Scientist: The target is the bacterial divalent-cation tolerance protein CutA: MSHSTRMLFCTCGDEQEASALAHYLIEEKLAACVNIIPKVQSVYEWNGKVESDTELLLIIKTSKLKLQSLKDAIKQKHSYDSPELISFKIDDGLPEYLSWIEAQTK

The starting minibinder is: GKLEEAERQSRRAIVEIWFLTEKIKHFEKLMGMLRAVLEAGPGAPFYDEAVEDLISSLEASSRSIEQPKVDVARAIADFERAVAAS

Co-folded model of the target and the binder:
């Protein structure tokens, strides 16, 4: 059985924003499920210097149908001007779960 | 019913207020980072790039606050309508 489901990673600077994004995405039917991982260390280079921040990671499950709207919503609502938001195709999974993702994002 | 709808609109309004608050926090963080760069002084590595990048980010952050203000106002109006209909 073929599904068009997507998983996205998005990071947030604090718990309030992570919760706000997660609830908004679910309420607006832009995502079926959002996992919030409460502590990740983000390491990157900024202006020639290696920086490290403690952030939260959102793992977002949605359908291809809602992918563009979800990206637009994150860009609009997220406090960062250029938030980390990347998507992956879900290649396979339990069919009932994948169907549920699509049903929740119609 | 009507109470459930008013409660839902109340939660939506709170979430919109959180989004606005997070935008303001981001602006304050950028201001703090700019202050730190300025205190390090123009002899510090990457000073000109850091100042330019932070000013550009502050301008973008400032512009980004306007839509959340509109969203909060709309969410409050939706909540008021839900209460009035009950």
């Amino acid at each position: 059985m073929s599904h068009s489901t997507r998983m996205l990673f998005c990071t947030c600077g604090d718990e309030q924003e992570a919760s706000a994004l997660a609830h908004y995405l679910i309420e607006e039917k832009l995502a079926a499920c959002v996992n919030i991982i409460p502590k990740v260390q983000s390491v990157y280079e900024w202006n020639g210097k290696v920086e490290s921040d403690t952030e939260l990671l959102l793992i977002i499950k949605t359908s291809k149908l809602k992918l563009q709207s979800l990206k637009d919503a994150i860009k609009q609502k997220h406090s960062y001007d250029s938030p980390e938001l990347i998507s992956f195709k879900i290649d396979d999974g339990l069919p009932e779960y994948l169907s549920w993702i699509e049903a929740q994002t119609k | 019913g009507k109470l459930e709808e008013a409660e839902r609109q109340s939660r939506r309004a709170i979430v919109e207020i959180w989004f606005l608050t997070e935008k303001i926090k981001h602006f304050e963080k950028l201001m703090g980072m700019l202050r730190a760069v300025l205190e390090a002084g123009p002899g510090a590595p990457f000073y000109d790039e850091a100042v330019e990048d932070l000013i550009s980010s502050l301008e973008a952050s400032s512009r980004s606050i306007e839509q959340p203000k509109v969203d909060v106002a709309r969410a409050i109006a939706d909540f008021e309508r839900a209460v009035a209909a009950s």

Colleague: All structures and binding outcomes here are computer predictions, not measurements.

Scientist: What does F19->A do? Binder F19, on helix 1, rests against target A20, L21, Y24 and K77.

Colleague: It ranks far lower than the start, with no reliable pose. Alanine probably leaves that largely hydrophobic patch uncovered.

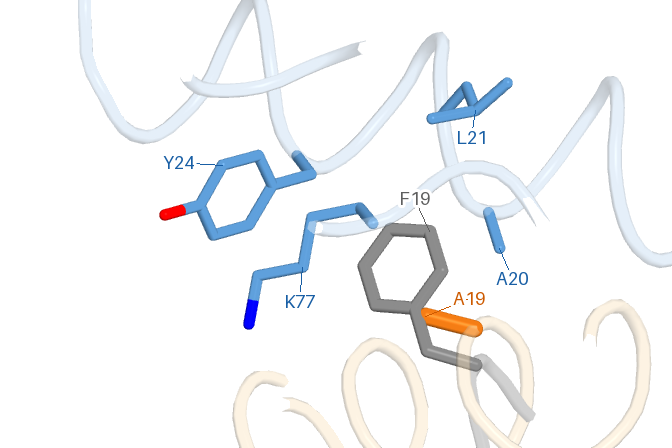
F19->A overlaid on the earlier pose, with the old side chain gray, the new orange, and target A20, L21, Y24 and K77 blue. Dashes in these pictures mark polar contacts in a single prediction; only those that persist from model to model count as bonds in the text.

Scientist: And E22->G + A50->W? Binder E22 hydrogen-bonds to target Q16 near acidic D14 and E17; binder A50 grazes target W46 and N47.

Colleague: A large predicted loss, without a dependable pose. Glycine may loosen the helix, or tryptophan may crowd the interface.

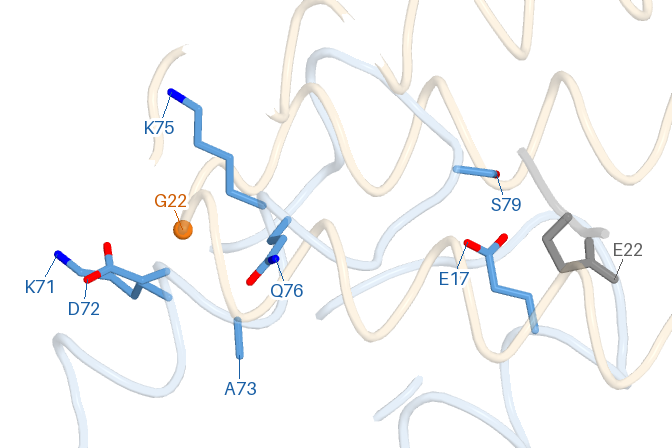
E22->G overlaid on the earlier pose, near target E17, Q76 and S79.

Scientist: What about E22->T + S57->N? Binder S57 only brushes target D81.

Colleague: It ranks lower. Threonine touches target E17 but drops the Q16 hydrogen bond, and asparagine finds no steady partner. Binder K25 now bonds to target Q16, apparently without compensating.

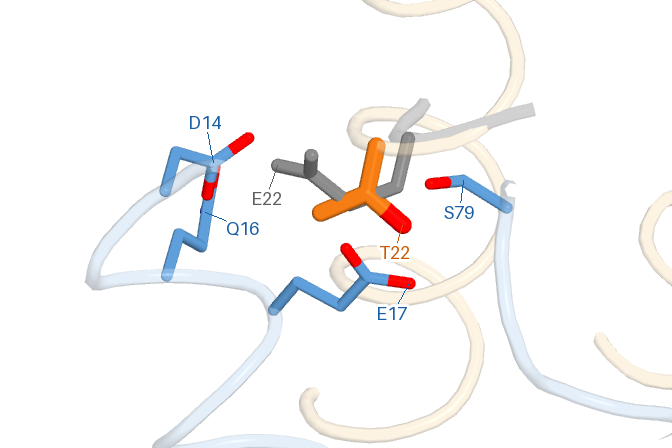
E22->T near target D14, Q16 and E17.

Scientist: K25->H + F46->W? Binder K25 forms a salt bridge with target D14, and binder loop residue F46 lies against target N47 and G48.

Colleague: Far inferior by the score, with no trustworthy pose. Lost charge or added bulk could be responsible.

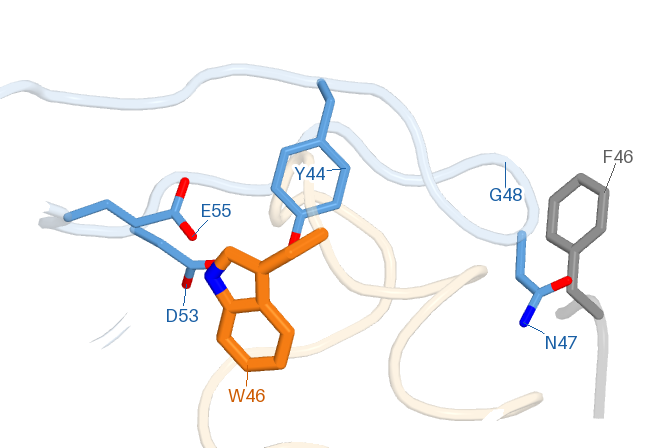
F46->W overlaid on the earlier pose, near target N47 and G48.

Scientist: E22->R + A50->Y reverses the charge facing the target's acids and adds a ring near its W46 and N47. The result?

Colleague: A predicted loss. Arginine pairs with target D14 and E17, and tyrosine meets target N47. But binder K25 loses its salt bridge, and binder V15 and K23 each lose a contact. Arginine may compete with K25.

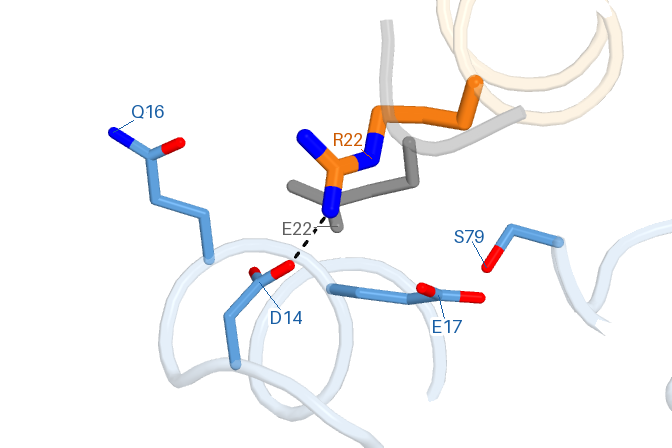
E22->R near target D14, Q16 and E17.

Scientist: How does F19->V fare on the patch around target A20 and Y24?

Colleague: It ranks far lower and cannot be placed confidently. Hydrophobicity alone seems insufficient without phenylalanine's reach.

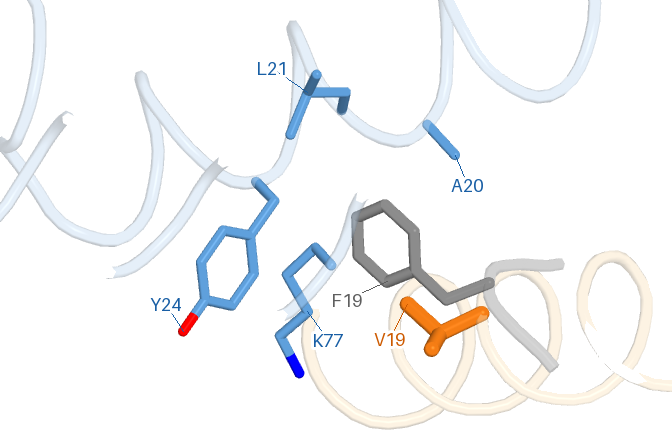
F19->V near target A20, L21, Y24 and K77.

Scientist: And L54->V, on helix 2, where leucine leans on target W46?

Colleague: Essentially level, so the start remains the incumbent. Valine still reaches that ring, which probably suffices.

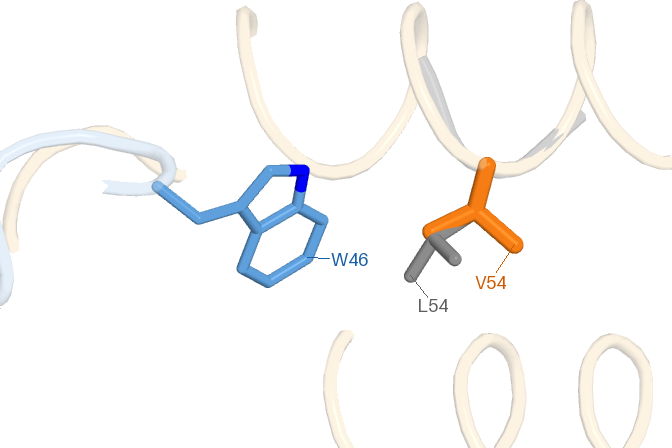
L54->V beside target W46.

Scientist: R12->Y + H26->I? Binder R12 pairs with target E28, and binder H26 sits against the target's loop at S79 and Y80.

Colleague: A large predicted loss, with no reliable pose. Removing either the salt bridge or histidine's fit could explain it.

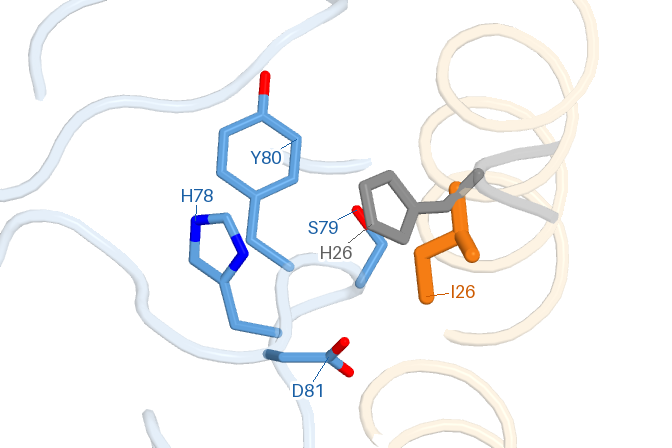
H26->I overlaid on the earlier pose, near target S79, Y80 and D81.

Scientist: What of W18->T? Binder W18 covers target Q16 and A20.

Colleague: It ranks higher and becomes the incumbent. Threonine keeps both contacts, and binder V15 reaches target Y24, although binder E22 loses its bond to target Q16. Less bulk may let the helices settle together.

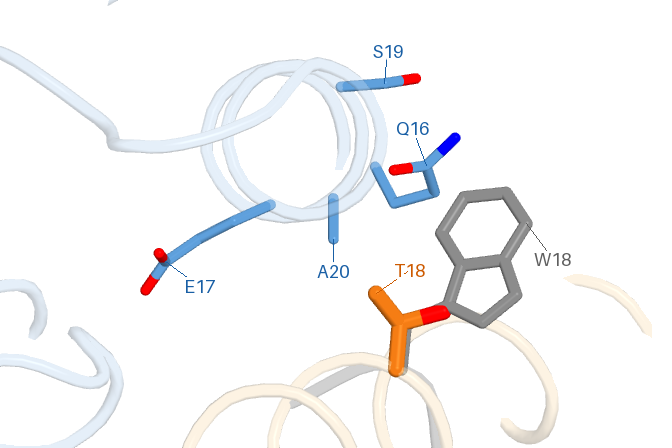
W18->T near target Q16 and A20.

Scientist: On that background, L54->W, at the contact with target W46?

Colleague: Inferior by the score. That contact persists, but binder F46 loses touch with target N47. Since valine is tolerated, the larger ring may be displacing a neighbor.

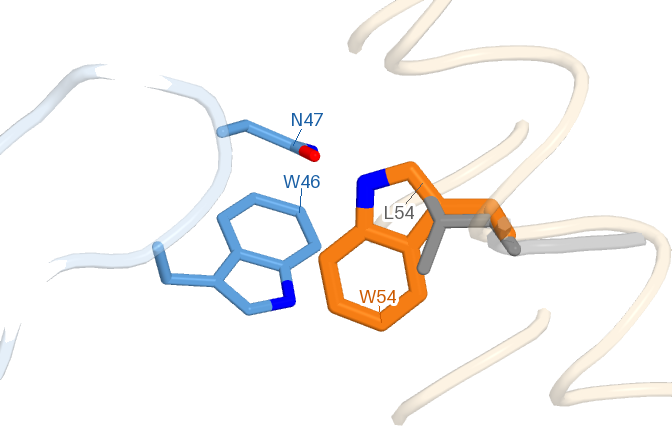
L54->W near target W46 and N47.

Scientist: V15->Y + P68->E? Binder V15 touches target A20 and Y24; binder P68, on helix 2, has no consistent partner.

Colleague: A predicted gain, and both carry forward. Tyrosine spreads over target H23, Y24 and E27, hydrogen-bonding to E27. Glutamate pairs with target K77, and binder R11 with target E27. Removing proline may also steady the helix, but neither mutation can take sole credit.

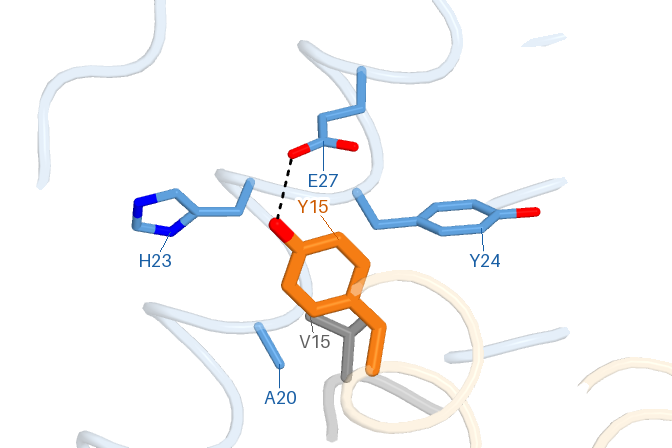
V15->Y near target A20, H23, Y24 and E27.

Scientist: What about E22->A alone? The glutamate still sits beside target D14 and E17.

Colleague: It ranks about the same and is not kept. Alanine touches target E17, while binder K23 loses a hydrogen bond to the backbone of target H78. Reduced repulsion may offset that loss.

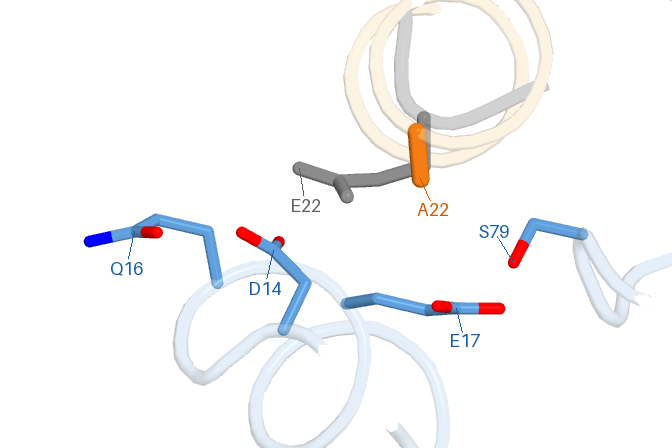
E22->A near target D14, Q16 and E17.

Scientist: H26->Y + M33->K? The histidine contacts target S79 and Y80, the methionine target W46.

Colleague: Superior by the score, making this mutant the incumbent. Tyrosine keeps the loop contacts and hydrogen-bonds to target D81, while lysine forms a salt bridge with target E51. Either or both may help by giving those acids partners.

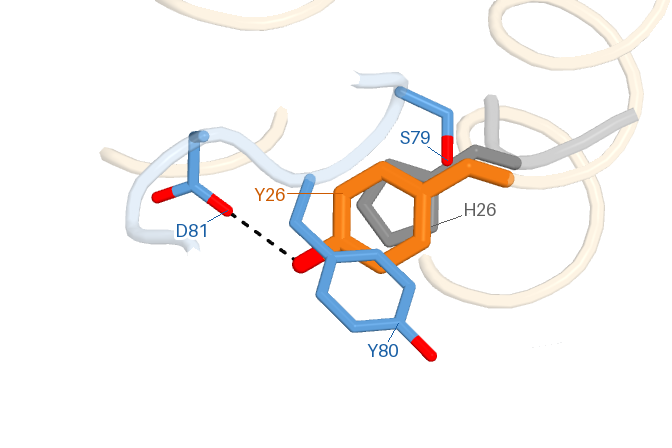
H26->Y near target S79, Y80 and D81.

Scientist: And E16->D, shortening a side chain paired with target K77?

Colleague: No appreciable change, so the incumbent stays. The salt bridge survives, suggesting either length serves.

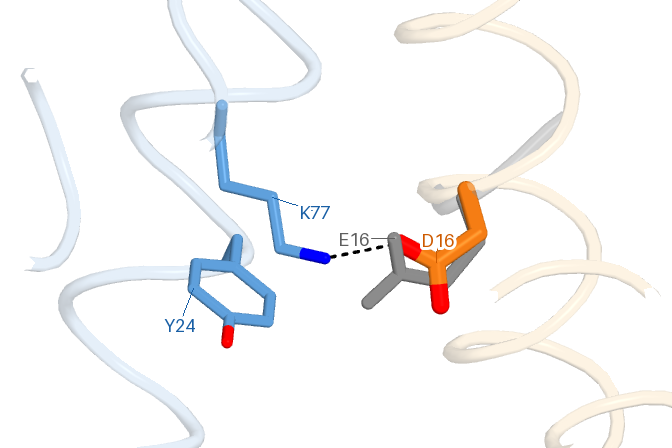
E16->D near target Y24 and K77.

Scientist: F19->I + E22->K? These positions face the target's hydrophobic patch and its acidic pair, respectively.

Colleague: The mutant ranks lower. Lysine pairs with target D14 and bonds to Q16, but isoleucine retains only target K77. Binder R12 and Y15 also come away from target Y24. Lost packing probably outweighs the new polar contacts.

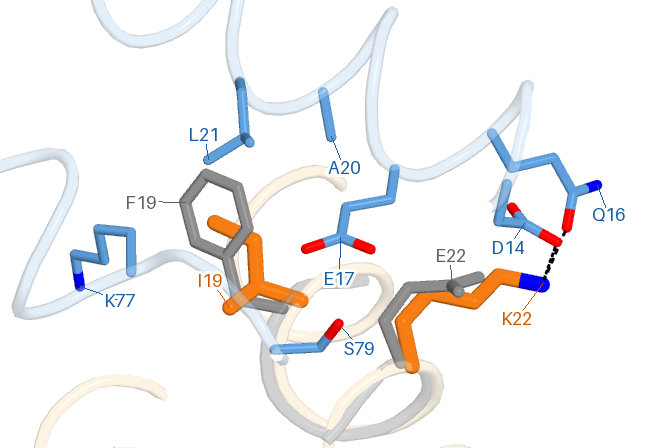
F19->I + E22->K near target D14, Q16, E17, A20, L21 and K77.

Scientist: R8->M, where the arginine just skims target E27?

Colleague: Roughly a tie, and it is not kept. Methionine makes equally little contact, so the position looks peripheral.

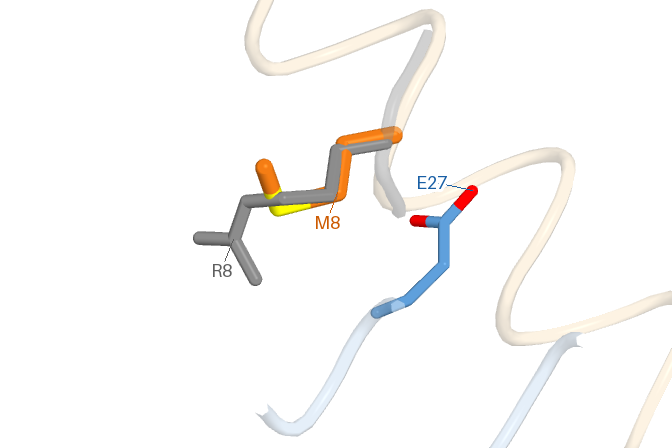
R8->M near target E27.

Scientist: F19->Y + A50->T? Binder F19 holds its usual patch, and binder A50 now rests on target W46 and N47.

Colleague: Far inferior by the score. Tyrosine hydrogen-bonds to the backbone of target A20, and threonine to target N47, yet binder positions 12, 15 and 19 all lose target Y24. The hydroxyl may shift the ring, though threonine could share the blame.

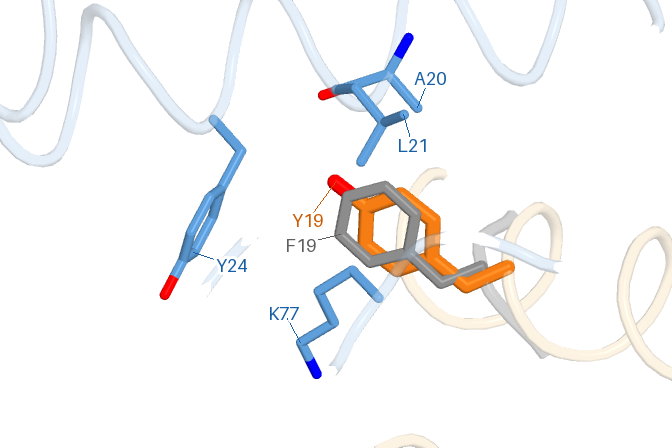
F19->Y near target A20, L21, Y24 and K77.

Scientist: Which design ranks highest overall?

Colleague: The one carrying V15->Y + W18->T + H26->Y + M33->K + P68->E, a large predicted gain over the start: GKLEEAERQSRRAIYEITFLTEKIKYFEKLMGKLRAVLEAGPGAPFYDEAVEDLISSLEASSRSIEQEKVDVARAIADFERAVAAS

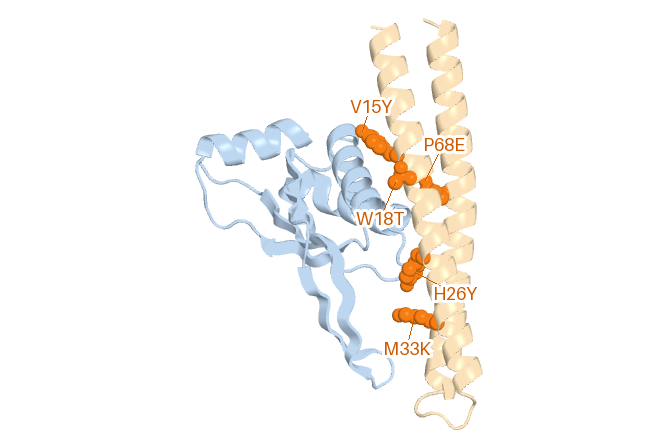
The final complex, with the target pale blue, the binder pale orange and side chains differing from the start as orange spheres.

Scientist: So what does this target want from a binder?

Colleague: The predictions favor phenylalanine at binder position 19, against target A20, L21, Y24 and K77, with compact threonine at 18. They favor flanking tyrosines at 15 and 26, though each arrives with a second mutation.

Around that core, they favor complementary charges: binder acids at 16, 68 and 71 for target K77, and binder R11, R12, K25 and K33 for target E27, E28, D14 and E51, respectively. Leucine or valine at binder 54 suits target W46.

They argue against replacing binder F19 or placing tryptophan at 18 or 54. Binder position 22 tolerates alanine, but both double mutants with a positive charge there rank lower, so weigh any new salt bridge against the contacts it may displace.